Mutating a minibinder against a DUF4240 domain-containing protein

Target sequence: MTTPHSDYDSTRHPDLLVWLTERQVAFERWAREAGGVDRFDFSDASLDALEDLVKESFAEPEEITAQRRSPFVQGAVWYIGETLRRRREGWAWKFEPDVTFGLLPAFYPAIPDPAYLDTPCVGAPDAKPGEHWYPLNTLRRLLATEDEFDNPIDERLVGMIEGWYDEDEEDDE

Starting binder, 64 residues: SKLSEEKKEELEEILDQIAEAQDKGEPSRDLVKEALELVDTFDDDEKEEAYREFPVLYAALRNQ

Co-folded model of the target and the binder:
Amino acid sequence: MTTPHSDYDSTRHPDLLVWLTERQVAFERWAREAGGVDRFDFSDASLDALEDLVKESFAEPEEITAQRRSPFVQGAVWYIGETLRRRREGWAWKFEPDVTFGLLPAFYPAIPDPAYLDTPCVGAPDAKPGEHWYPLNTLRRLLATEDEFDNPIDERLVGMIEGWYDEDEEDDE
Amino acid sequence: SKLSEEKKEELEEILDQIAEAQDKGEPSRDLVKEALELVDTFDDDEKEEAYREFPVLYAALRNQ
Repeated sequence: MTTPHSDYDSTRHPDLLVWLTERQVAFERWAREAGGVDRFDFSDASLDALEDLVKESFAEPEEITAQRRSPFVQGAVWYIGETLRRRREGWAWKFEPDVTFGLLPAFYPAIPDPAYLDTPCVGAPDAKPGEHWYPLNTLRRLLATEDEFDNPIDERLVGMIEGWYDEDEEDDE
Repeated sequence: SKLSEEKKEELEEILDQIAEAQDKGEPSRDLVKEALELVDTFDDDEKEEAYREFPVLYAALRNQ
């Protein structure tokens, strides 16, 4: 028996791979229940449809958090992240714990530490801490009315994914 | 073919069990682990055929 030595690969984490397989098997049923397999083709229109469903089903970001293990929310998280992965060159699903304060229990039963943001994320191969996209947070933001500075939020899911609302600073990278 | 019929049938049975568990609202995690462990015993040519025959495995195992 050998003790692992910090060789964890965020794209190959066993629990991530299990979760991705579960999501892929579940996709047809999820899409059919959400409005039709034809409707969820990773298009802009499908993102509008998903946004409408989320806003019809939940009133507050905390409801998304409370329902994060539900088939609907898990399927929505996967759909958003997979859309990003398909649209952003080189991006991959990753298991990268976000150690921000929060009470997000693991999506996966085997993820042990509630101090992590226990959601799968997507990001570029060389993404640094803070550069990963956590689709659960995207869902919560759809229901939020103000950001952490009390500024109104009036954002569309397709716009978030396409970067319409990214800061337009002189830092052009 | 590079992937034997026995291996195809075994993998398909596990995938059917995963889908059935999900339809019933039952846990599927251990079944998914079983499927991934089985594919992990395949060589590269067998894996390529398994991914082609069962696309649901592709996203998990080709995610980089």

The site centers on the target's helical stretch from D15 to R29, bordered by helical W78, E82 and R85, strand residue W93, and loops around R12 and D113. All structures and binding outcomes here are computed, not measured. Mutations always refer to the binder, and each design is compared with the parent, the best design so far.

1. Binder D23, in helix 1, forms a salt bridge with target R29, while terminal Q64 only grazes the target. Would D23E with Q64N raise or lower binding? Prediction: Neither, most likely, so the parent stays. E23 and N64 merely brush target R29 and R85, respectively, suggesting that the salt bridge is dispensable here.

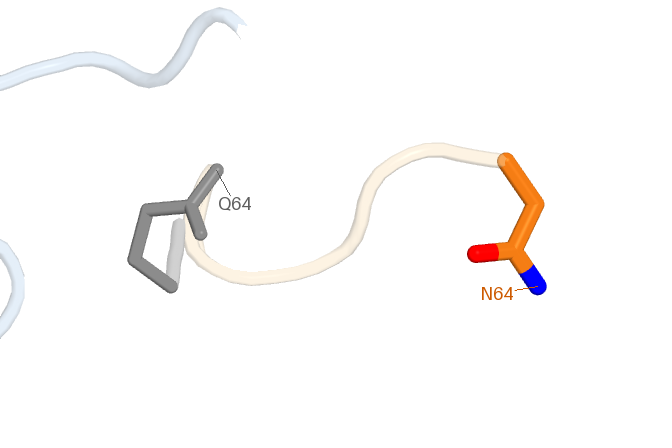
Q64N, with the old binder overlaid on the new pose and no target residue close enough to draw; close-ups show old side chains gray, new ones orange and target residues blue. The close-ups each come from a single predicted structure, whose polar contacts are dashed; a bond that most other predictions lack is treated as absent in the text.

2. V32, in helix 2, rests against target V18, T21 and E22. Is V32T one to keep or cut? Prediction: Keep; binding improves greatly, making this the parent. T32 touches the same residues, while contact with target L20 passes from binder A60 to A59. Threonine retains valine's branched shape, and its hydroxyl may better suit the polar T21 and E22.

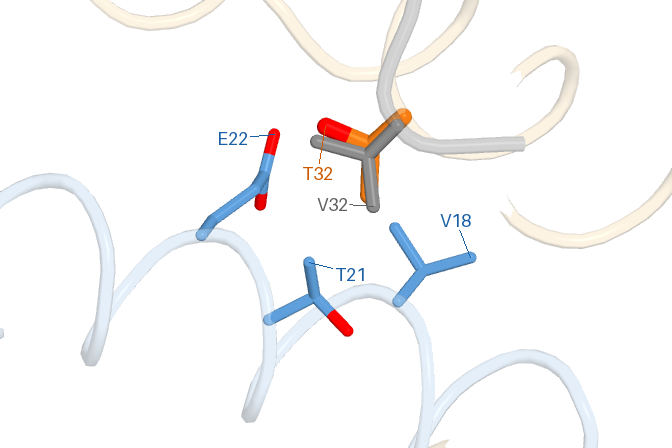
V32T with target V18, T21 and E22.

3. Loop residue S28 hydrogen-bonds to target E22, and A59, in helix 4, touches target L20. Is S28P with A59L a downgrade? Prediction: Yes, a large one, and both are dropped. The binder finds no reliable placement. Proline removes a hydrogen-bond donor and constrains the loop, but this design cannot separate the two mutations.

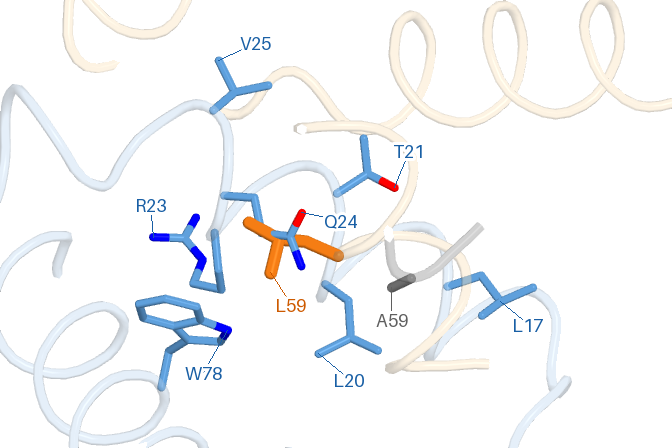
A59L overlaid on the earlier pose, with target residues including L20, Q24 and W78.

4. E10, in helix 1, has no lasting contact with the target. Which way would E10R move binding? Prediction: Probably neither way, and the parent stands. R10 also stays out of contact, which may explain why reversing the charge matters so little.

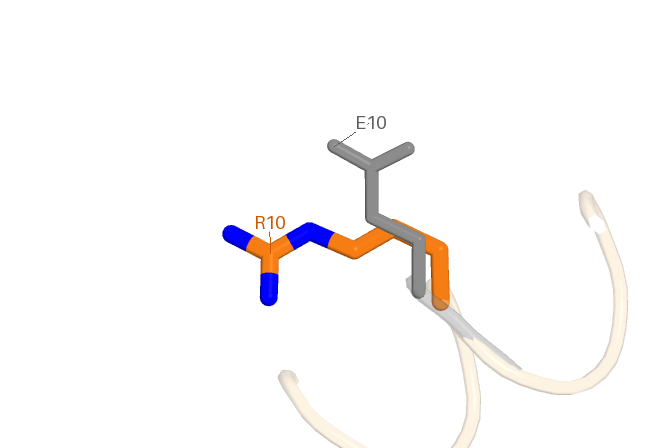
E10R, with no target residue close enough to draw.

5. Binder R29, in helix 2, forms a salt bridge with target D15, and its backbone hydrogen-bonds to target E22. What is the call on R29E? Prediction: Cut; binding worsens. E29 loses both interactions and sits near target D113. An acid is probably unwelcome in this acidic patch.

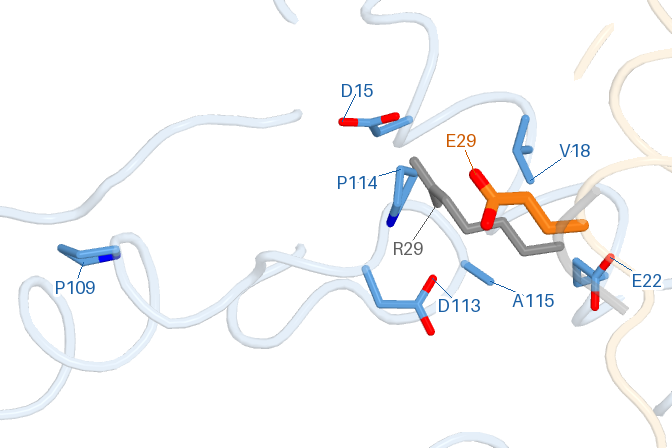
R29E with target residues including D15, E22 and D113.

6. T32 lies against target V18, T21 and E22, while Q64 has no stable partner. Should T32S with Q64M count as a downgrade? Prediction: Yes, so the parent remains. S32 loses contact with E22, though M64 reaches target L17 and bonds to R12 through its backbone. Threonine's methyl may be missed, but neither mutation is tested alone.

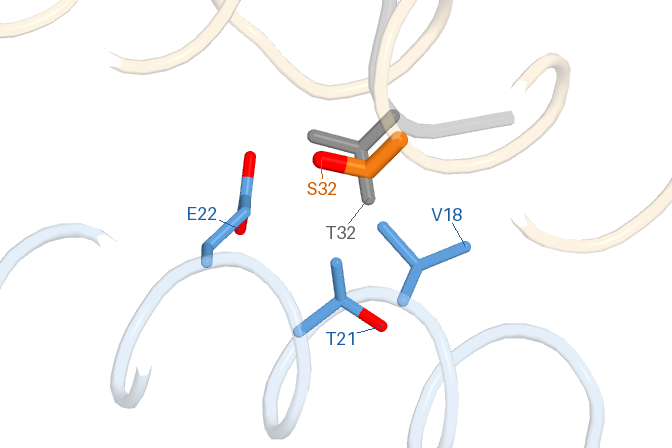
T32S with target V18, T21 and E22.

7. L38, in helix 2, makes no consistent target contact, and A59 touches target L20. Would L38Y with A59L raise or lower binding? Prediction: Raise it, most likely; both enter the parent. Y38 remains unengaged, whereas L59 meets target L20, Q24, W78, E82 and R85, its backbone hydrogen-bonding to Q24. Leucine plausibly fills space that alanine leaves empty, although Y38 could contribute indirectly. The result also casts suspicion on S28P in design 3.

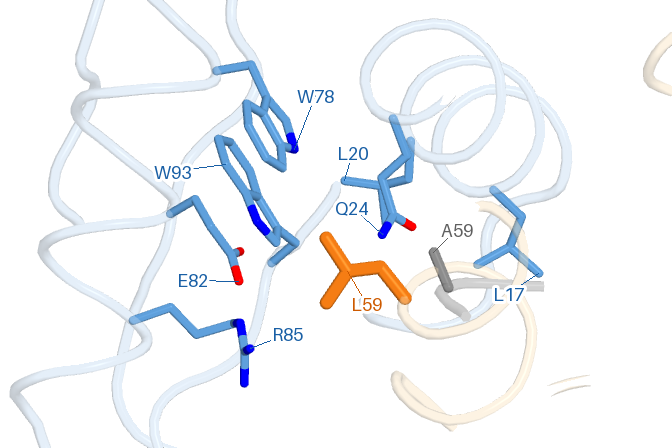
A59L with target residues including L20, Q24, W78, E82 and R85.

8. T32 nestles among target V18, T21 and E22. Keep or cut T32Y? Prediction: Cut; binding worsens sharply. No dependable complex emerges, probably because an aromatic ring is too large for a space that suits threonine.

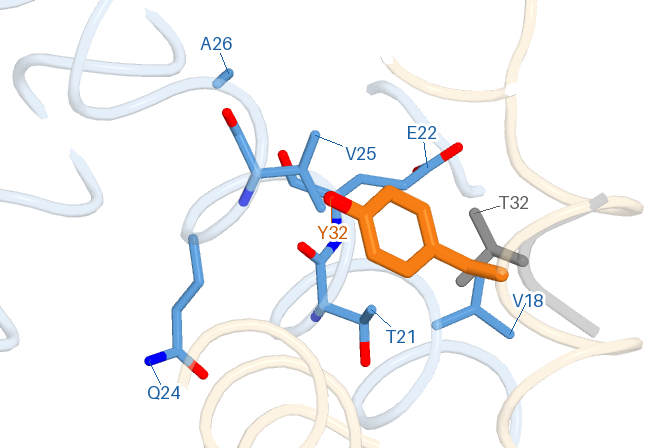
T32Y overlaid on the earlier pose, with target residues including V18, T21 and E22.

9. Y58, in helix 4, skims target Q24 and R85. Is Y58E a step down? Prediction: No, an upgrade, and it becomes the parent. E58 only brushes Q24, but the backbones of binder A60 and N63 gain hydrogen bonds to target R12. Meanwhile, L59 loses target E82 and A60 loses target L17. The benefit may come from this end of the binder settling differently.

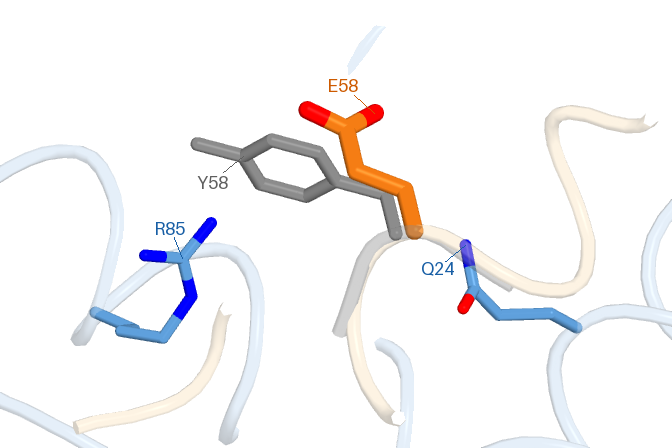
Y58E with target Q24 and R85.

10. The backbone of A60, in helix 4, hydrogen-bonds to target R12. Would A60P strengthen or weaken binding? Prediction: Likely neither, so A60 stays. P60 preserves that bond and touches target T21, while binder P55 and L59 lose their backbone bonds to target Q24. The gain and losses may cancel.

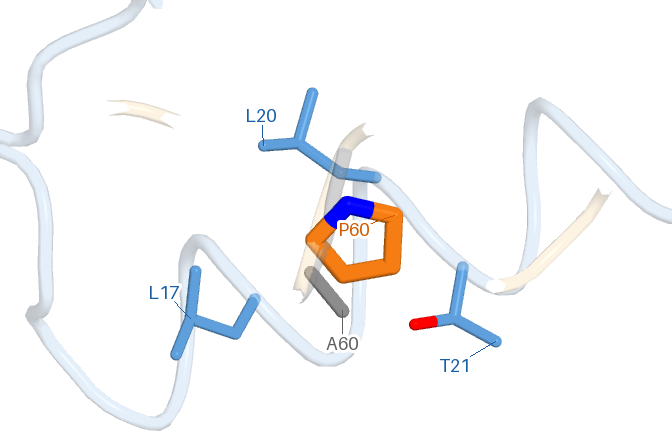
A60P with target L17, L20 and T21.

11. K33, in helix 2, makes only glancing contact with target V18. What is the verdict on K33I? Prediction: Indifferent; binding is flat and the parent is retained. I33 gets no better hold on V18, so its extra hydrophobicity apparently goes unused.

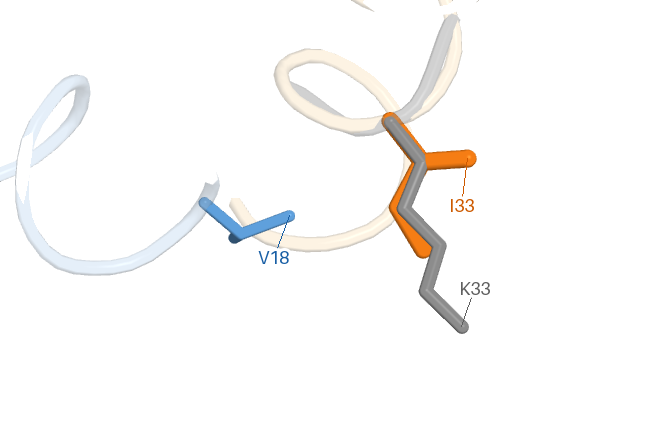
K33I with target V18.

12. Binder D23 pairs with target R29. Binder R29 now forms salt bridges with target D15 and D113 and lies against P114 and A115. Is D23W with R29Q a downgrade? Prediction: Yes, a severe one; neither is adopted. The binding pose becomes uncertain. Both mutations remove charges used in salt bridges, and tryptophan adds bulk, so either could be responsible.

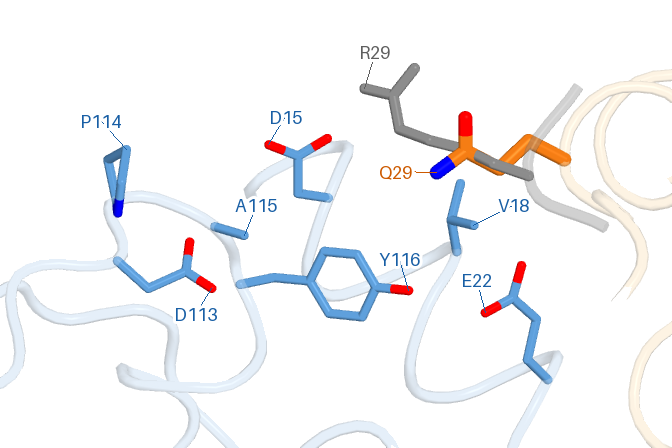
R29Q with target residues including D15, D113, P114 and A115.

13. A19, in helix 1, sits at the fringe of target V25. Would A19G raise or lower binding? Prediction: It would likely change little, leaving the parent in place. G19 is similarly peripheral, suggesting that alanine's methyl contributes little.

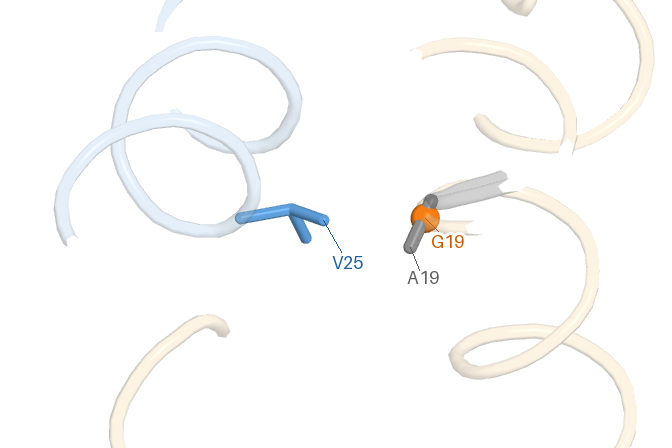
A19G with target V25.

14. V56, in helix 4, presses against target Q24 and V25. Is V56I worth keeping? Prediction: No, cut it; binding worsens greatly. I56 touches the same residues, and binder P55 loses its backbone bond to Q24. The extra carbon may crowd a tight fit, but design 10 loses that bond without penalty, so the contacts do not explain so large a drop.

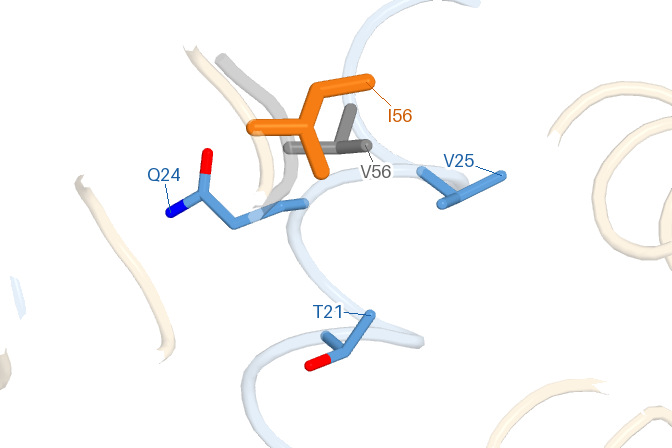
V56I with target T21, Q24 and V25.

15. Binder R29 links target D15 and D113 while resting on P114 and A115. Should R29W be considered a downgrade? Prediction: Yes, a major one, and it is discarded. No convincing pose is found. Tryptophan offers surface but no positive charge, and with R29E this suggests that the patch favors a long, basic side chain.

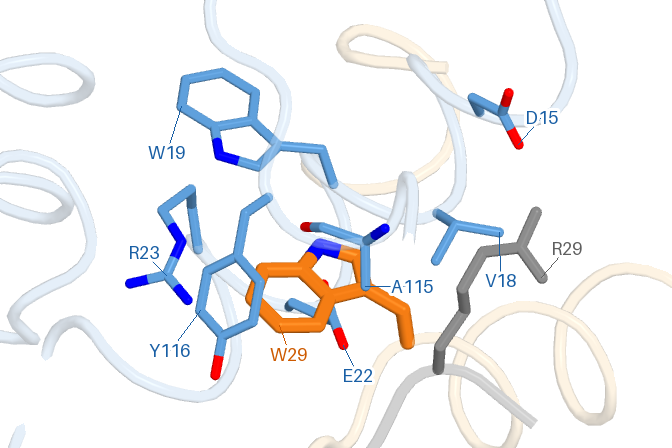
R29W overlaid on the earlier pose, with target residues including D15, E22 and A115.

16. E58 brushes target Q24, while L59 fits against target L20, Q24 and W78. Would E58P with L59W raise or lower binding? Prediction: Lower it, most likely, so the parent holds. P58 reaches target L17 and L20, but W59 trades leucine's contacts for target R85, and binder N63 loses target T11 and L20. Proline, the larger ring or both may displace helix 4.

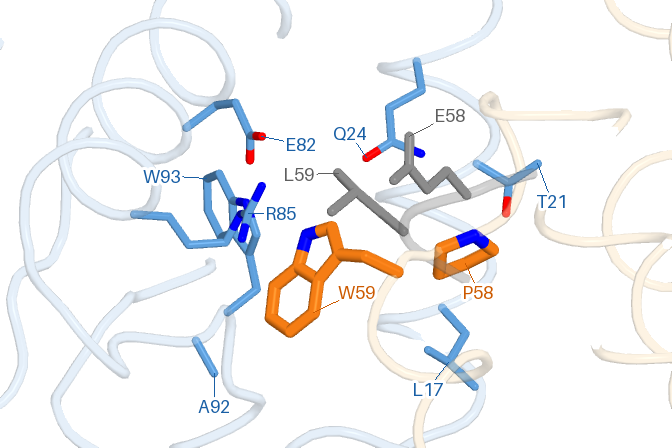
L59W and E58P with target residues including L17, Q24 and R85.

The best overall is design 9, which carries V32T, L38Y, Y58E and A59L. It has a confidently modelled interface and is predicted to bind far better than the starting binder.

Final sequence: SKLSEEKKEELEEILDQIAEAQDKGEPSRDLTKEALEYVDTFDDDEKEEAYREFPVLELALRNQ

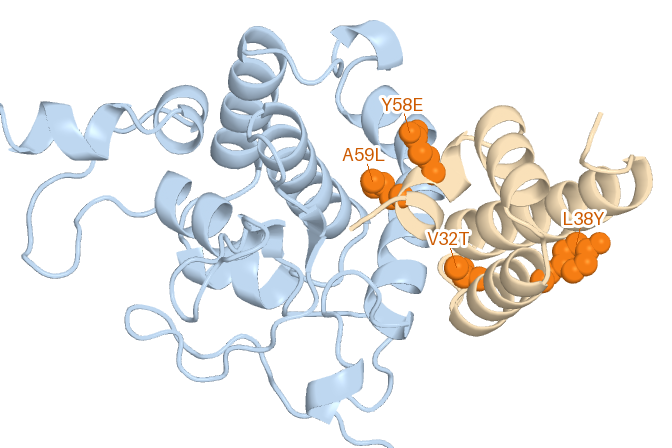
The final complex, with the target pale blue, the binder pale orange and side chains that differ from the start as orange spheres.

What does this target want from a binder? The predictions favor close-fitting side chains along its main helix: threonine at binder position 32 against target V18, T21 and E22, valine at 56 against Q24 and V25, and probably leucine at 59 against L20, Q24 and W78. They favor arginine at binder position 29 for target D15 and D113, and glutamate over tyrosine at 58.

Binder I18, Q22, L36 and N63 also support the modelled interface, though they are never varied, and S28 supplies a hydrogen bond to target E22. Binder positions 10, 19, 33 and 60 tolerate the mutations tried.

The predictions argue against extra bulk at 32 or 56 and against an acid or an aromatic ring at 29. Proline at 28 or 58, serine at 32 and tryptophan at 23 or 59 also merit caution, although each appears only alongside another mutation.